The target is the response regulator receiver protein from Methylotenera.

Target sequence: MSIKKSALKTLDLMTTTDVAKALGVTVRSVQLWVEQGALEGWKTPGGHRRITRASFNKFNANIAPNENKATTRLNVVVVEDSLAMQKLYRMTIESWQLPIDVKFVSNGCEGIIYVSQHTPDLLITDLKMPEMDGFAMLKSLRDVDDFSKMAIVVVTGMQAQEIEEKGGLPKGVRLYGKSPVPFWEMRELMQGLIDRKLEA

Starting minibinder sequence: SLLEEFKIDLNTFKKTMEGYIFILEDLIEKIKNADGKDREELIKELEQKMKNAKAVYEEDMKMLSKKLEKVKKE

Binding has not been measured, and all structures and outcomes described here are computational predictions.

## Trial 1

The binder receives two substitutions, aspartate 9 to serine and lysine 15 to isoleucine. In helix 1, Asp9 lies against target Trp184 and forms a salt bridge with Arg187, while Lys15 rests on target Met91 and Ser95. The predicted effect is reduced target engagement relative to the starting design, which is retained. The variant cannot be placed reliably. Losing the salt bridge may contribute, but the two effects cannot be separated.

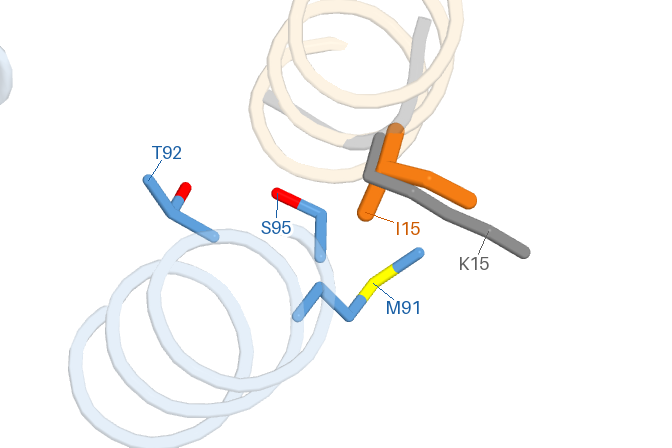
Lysine 15 to isoleucine, with the variant overlaid on the earlier pose: old side chain gray, new one orange, and target Met91, Thr92 and Ser95 blue. Each close-up shows one of several predicted models, with close polar atoms joined by dashes; only those that persist from model to model count as bonds in the text.

## Trial 2

The substitution is alanine 55 to isoleucine, where binder helix 2 meets Pro180 in a target loop. After this change, the binder is predicted to hold the target more tightly than the starting design does, and it becomes the best design so far. Ile55 keeps the same partner, and its larger hydrophobic side chain probably covers the proline ring more fully.

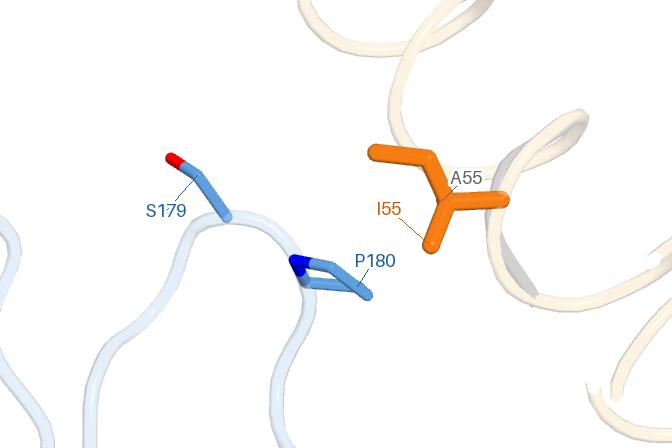
Alanine 55 to isoleucine beside target Ser179 and Pro180, with the old binder overlaid on the new pose.

## Trial 3

Valine 56 to leucine alters the next binder residue, which also contacts target Pro180. In computed binding, the result is a large loss relative to the best design so far. No dependable arrangement of the complex emerges. Since both side chains are hydrophobic, the likely difficulty is the longer reach or different branching of leucine.

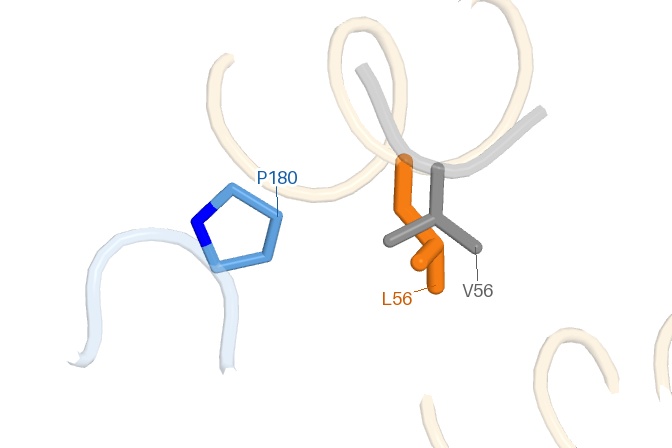
Valine 56 to leucine beside target Pro180.

## Trial 4

This trial combines glutamate 18 to valine with aspartate 26 to alanine in binder helix 1. The original residues graze target Met91 and Ala84, respectively. Predicted target engagement falls far below that of the best design so far, and the binding mode is uncertain. Such light contacts do not explain so large a loss, and neither substitution can be singled out.

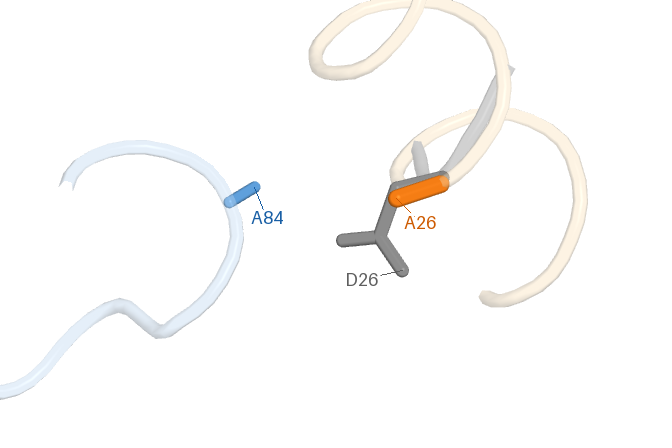
Aspartate 26 to alanine near target Ala84, with the variant overlaid on the earlier pose.

## Trial 5

Isoleucine 8 to arginine accompanies phenylalanine 22 to tyrosine, both in binder helix 1. Ile8 brushes target Ser95, Trp96 and Gln97, and Phe22 lies against target Ala84 and Lys87. With both changes, the binder is expected to hold on more loosely than the best design so far. Each new residue keeps the same partners, so the contacts offer no explanation, although added polarity at either site could carry a cost.

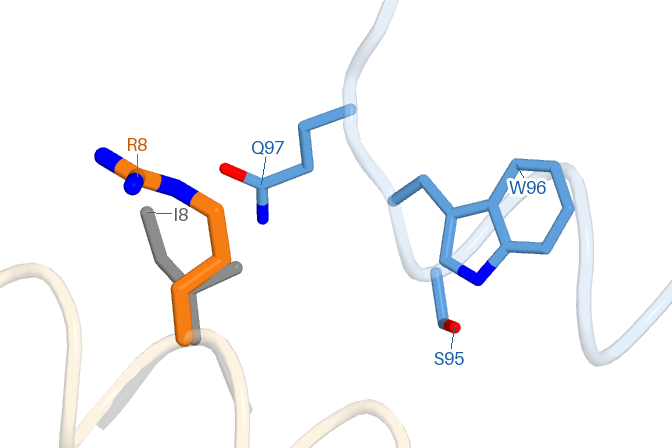
Isoleucine 8 to arginine near target Ser95, Trp96 and Gln97.

## Trial 6

The binder substitutions are isoleucine 8 to phenylalanine and aspartate 60 to serine. Ile8 makes only glancing contact with target Ser95, Trp96 and Gln97, whereas Asp60, in helix 2, rests on target Trp184 and hydrogen bonds to it. Modelled binding shows a large loss against the best design so far, with no trustworthy placement. Serine may be a poor replacement for the carboxylate, or the aromatic ring may fit badly at position 8.

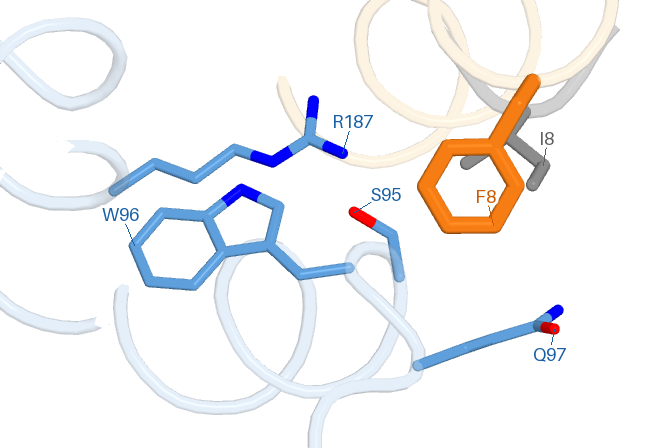
Isoleucine 8 to phenylalanine near target Ser95, Trp96, Gln97 and Arg187.

## Trial 7

Glycine 19 to phenylalanine adds a side chain where binder helix 1 lightly touches target Leu88 and Met91. The predicted effect on engagement is a steep reduction from the best design so far. The complex has no well-defined geometry. Glycine probably lets the binder and target helices approach closely, leaving too little room for a phenyl ring.

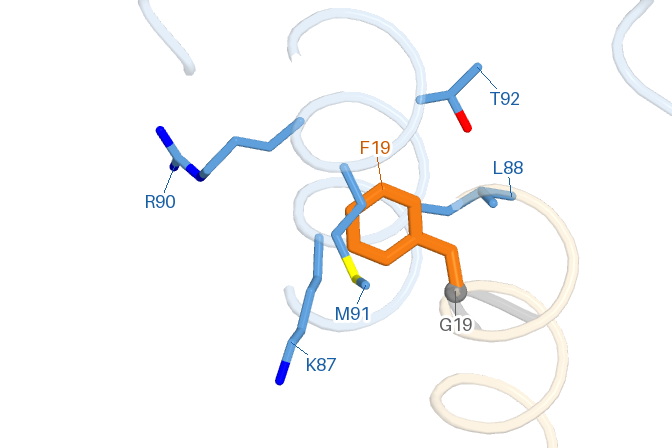
Glycine 19 to phenylalanine near target Lys87, Leu88, Arg90, Met91 and Thr92, with the variant overlaid on the earlier pose.

## Trial 8

Isoleucine 23 to valine shortens a residue of binder helix 1 that sits against target Ala84 and Leu88. After the substitution, the binder is predicted to hold on far more tightly than the best design so far, and Val23 is carried forward with Ile55. Valine retains both contacts and adds target Met85. That a smaller residue gains a partner suggests that it lets the helices settle together more snugly.

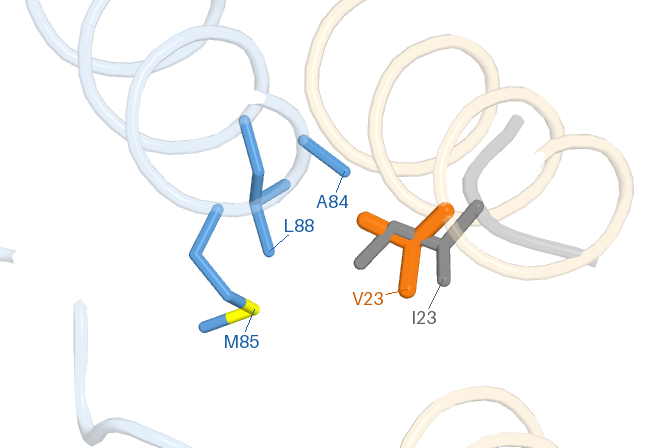
Isoleucine 23 to valine beside target Ala84, Met85 and Leu88.

## Trial 9

Tyrosine 20 to glutamine replaces a residue of binder helix 1 that leans on target Leu88. For computed binding, the outcome is a large loss relative to the best design so far. The new contacts cannot be assigned with confidence. A flexible, polar amide is presumably a poor substitute for a broad aromatic face against leucine.

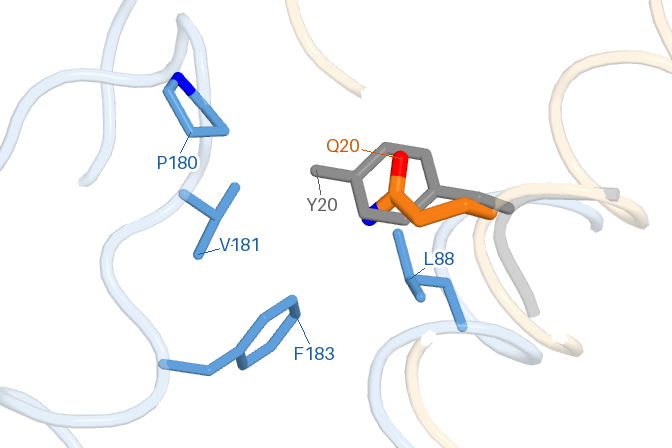
Tyrosine 20 to glutamine near target Leu88, Pro180, Val181 and Phe183, with the variant overlaid on the earlier pose.

## Trial 10

Phenylalanine 22 to aspartate is paired with asparagine 52 to glutamine. Binder Phe22 contacts target Ala84 and Lys87, while Asn52, in helix 2, hydrogen bonds to the target backbone at Lys178 and lies against Ser179 and Pro180. Predicted engagement is greatly reduced relative to the best design so far. Asp22 forms a salt bridge with target Lys87, and Gln52 keeps its packing partners but moves its hydrogen bond to target Ser179. The new polar contacts apparently fail to compensate for the lost aromatic packing, the lost backbone bond, or both.

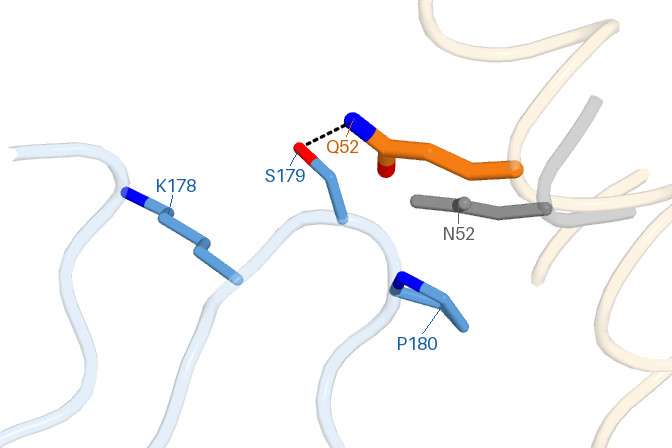
Asparagine 52 to glutamine beside target Lys178, Ser179 and Pro180.

## Trial 11

Valine 56 to tyrosine places an aromatic ring at a binder position in contact with target Pro180. The resulting binder is expected to hold the target more loosely than the best design so far. Tyr56 only skims the proline. Binder Thr16 gains packing against target Thr92, but binder Thr12 and Asp60 lose their contacts with target Trp184, including the hydrogen bond. As with leucine, a larger residue seems to disturb the fit, although size alone cannot explain why leucine appears more disruptive.

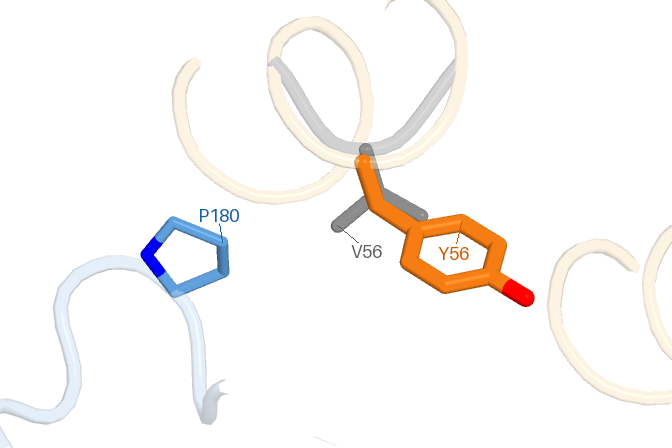
Valine 56 to tyrosine near target Pro180.

## Trial 12

Aspartate 60 to threonine changes the binder residue that both touches and hydrogen bonds to target Trp184. Modelled binding registers a loss relative to the best design so far. Thr60 preserves both interactions, so the contacts alone do not account for the result. A carboxylate may accept the hydrogen bond better than a neutral hydroxyl, or its charge may suit nearby target Arg187.

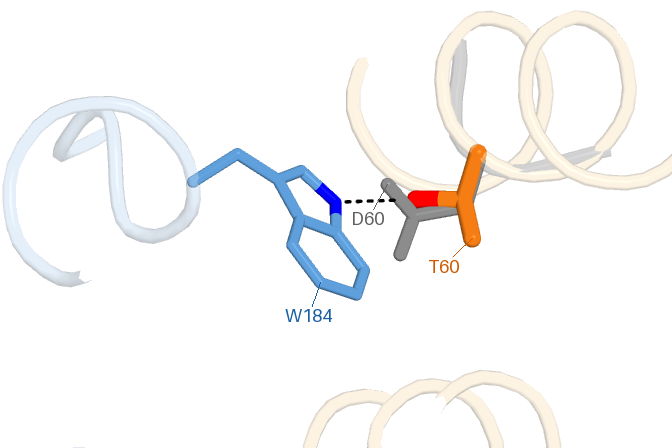
Aspartate 60 to threonine beside target Trp184, with the old binder overlaid on the new pose.

## Trial 13

The binder receives valine 23 to leucine and aspartate 60 to lysine. Val23 nestles against target Ala84, Met85 and Leu88, and Asp60 hydrogen bonds to target Trp184. The predicted effect is much weaker engagement than in the best design so far, without a credible docked structure. Leucine may crowd a site suited to valine, and lysine reverses the charge and removes a hydrogen bond acceptor. Either could be responsible.

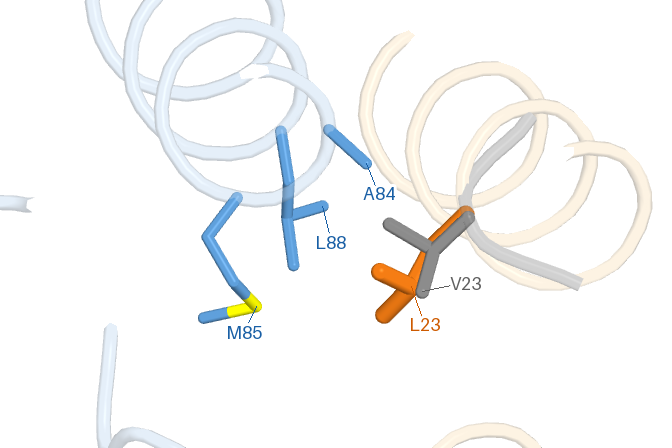
Valine 23 to leucine beside target Ala84, Met85 and Leu88.

## Trial 14

Threonine 16 to leucine is combined with valine 23 to tyrosine in binder helix 1. Thr16 hydrogen bonds to target Thr92, and Val23 contacts target Ala84, Met85 and Leu88. After these substitutions, the binder is predicted to hold on far more loosely than the best design so far. Its position on the target is unresolved. Leucine lacks the hydroxyl of threonine and tyrosine may overfill its site, but their separate costs are unknown.

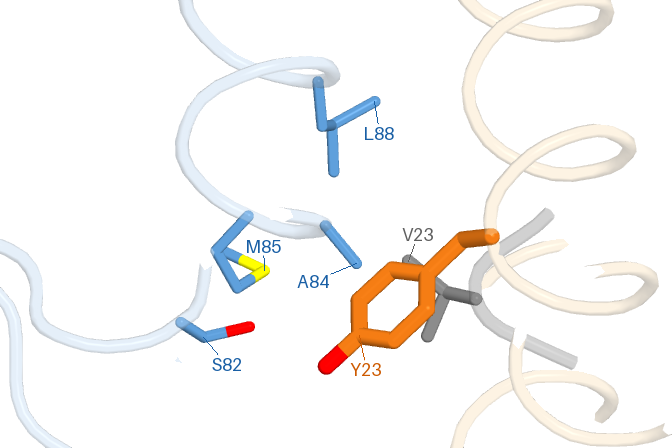
Valine 23 to tyrosine near target Ser82, Ala84, Met85 and Leu88.

## Trial 15

The binder substitutions are leucine 2 to phenylalanine and lysine 49 to glutamine. Leu2, in helix 1, has no persistent contact with the target, and Lys49, in helix 2, just reaches target Met85. In computed binding, the result is a gain over the best design so far, and both are kept. Phe2 likewise lacks a consistent partner, Gln49 still only grazes Met85, and binder Thr12 loses its packing against target Trp96. These contacts do not explain the gain, which cannot be assigned to either substitution.

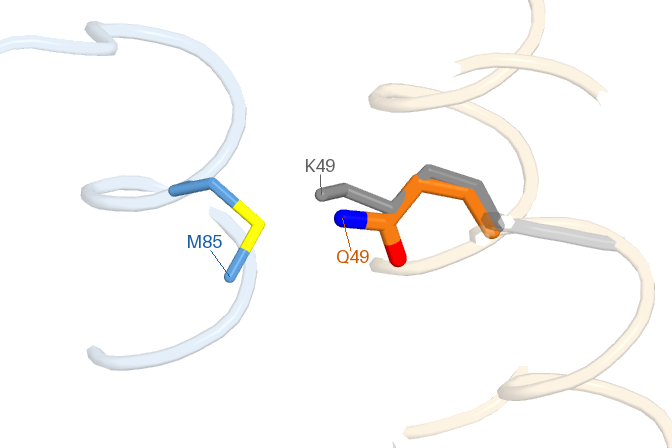
Lysine 49 to glutamine near target Met85.

## The resulting design

The best design overall carries Phe2, Val23, Gln49 and Ile55. It ranks far above the starting design in predicted binding, and its interface is modelled with confidence.

Final sequence: SFLEEFKIDLNTFKKTMEGYIFVLEDLIEKIKNADGKDREELIKELEQQMKNAKIVYEEDMKMLSKKLEKVKKE

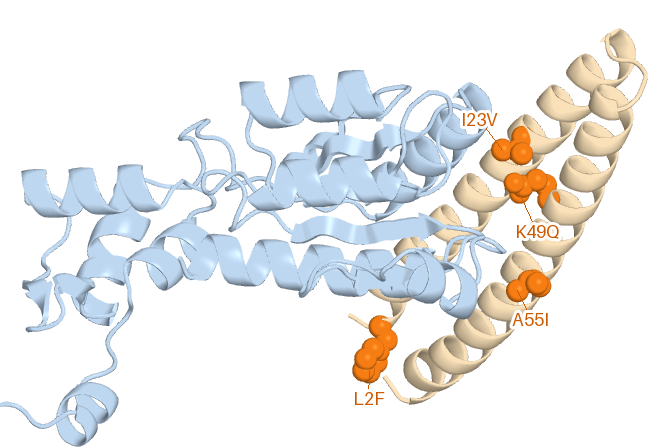
The whole final complex, with the target pale blue, the binder pale orange and side chains that differ from the start as orange spheres.

Along the target helix from Ala84 to Trp96, the predictions favor closely fitted, largely nonpolar binder residues: glycine over phenylalanine at position 19, aromatic tyrosine over glutamine at 20, and compact valine at 23. At target Pro180, they favor the larger hydrophobic isoleucine at binder position 55 but the smaller valine at 56. Beside target Trp184, they prefer aspartate at binder position 60, even over another residue able to hydrogen bond.

The favored binder also retains hydrogen bonds from Thr12 and Thr16 to target Ser95 and Thr92, the salt bridge from Asp9 to target Arg187, and packing by its own Phe22 and Asn52, although none of these positions is tested alone. The predictions argue against extra bulk at binder positions 19, 23 and 56, and against giving up the ring at 20 or the carboxylate at 60.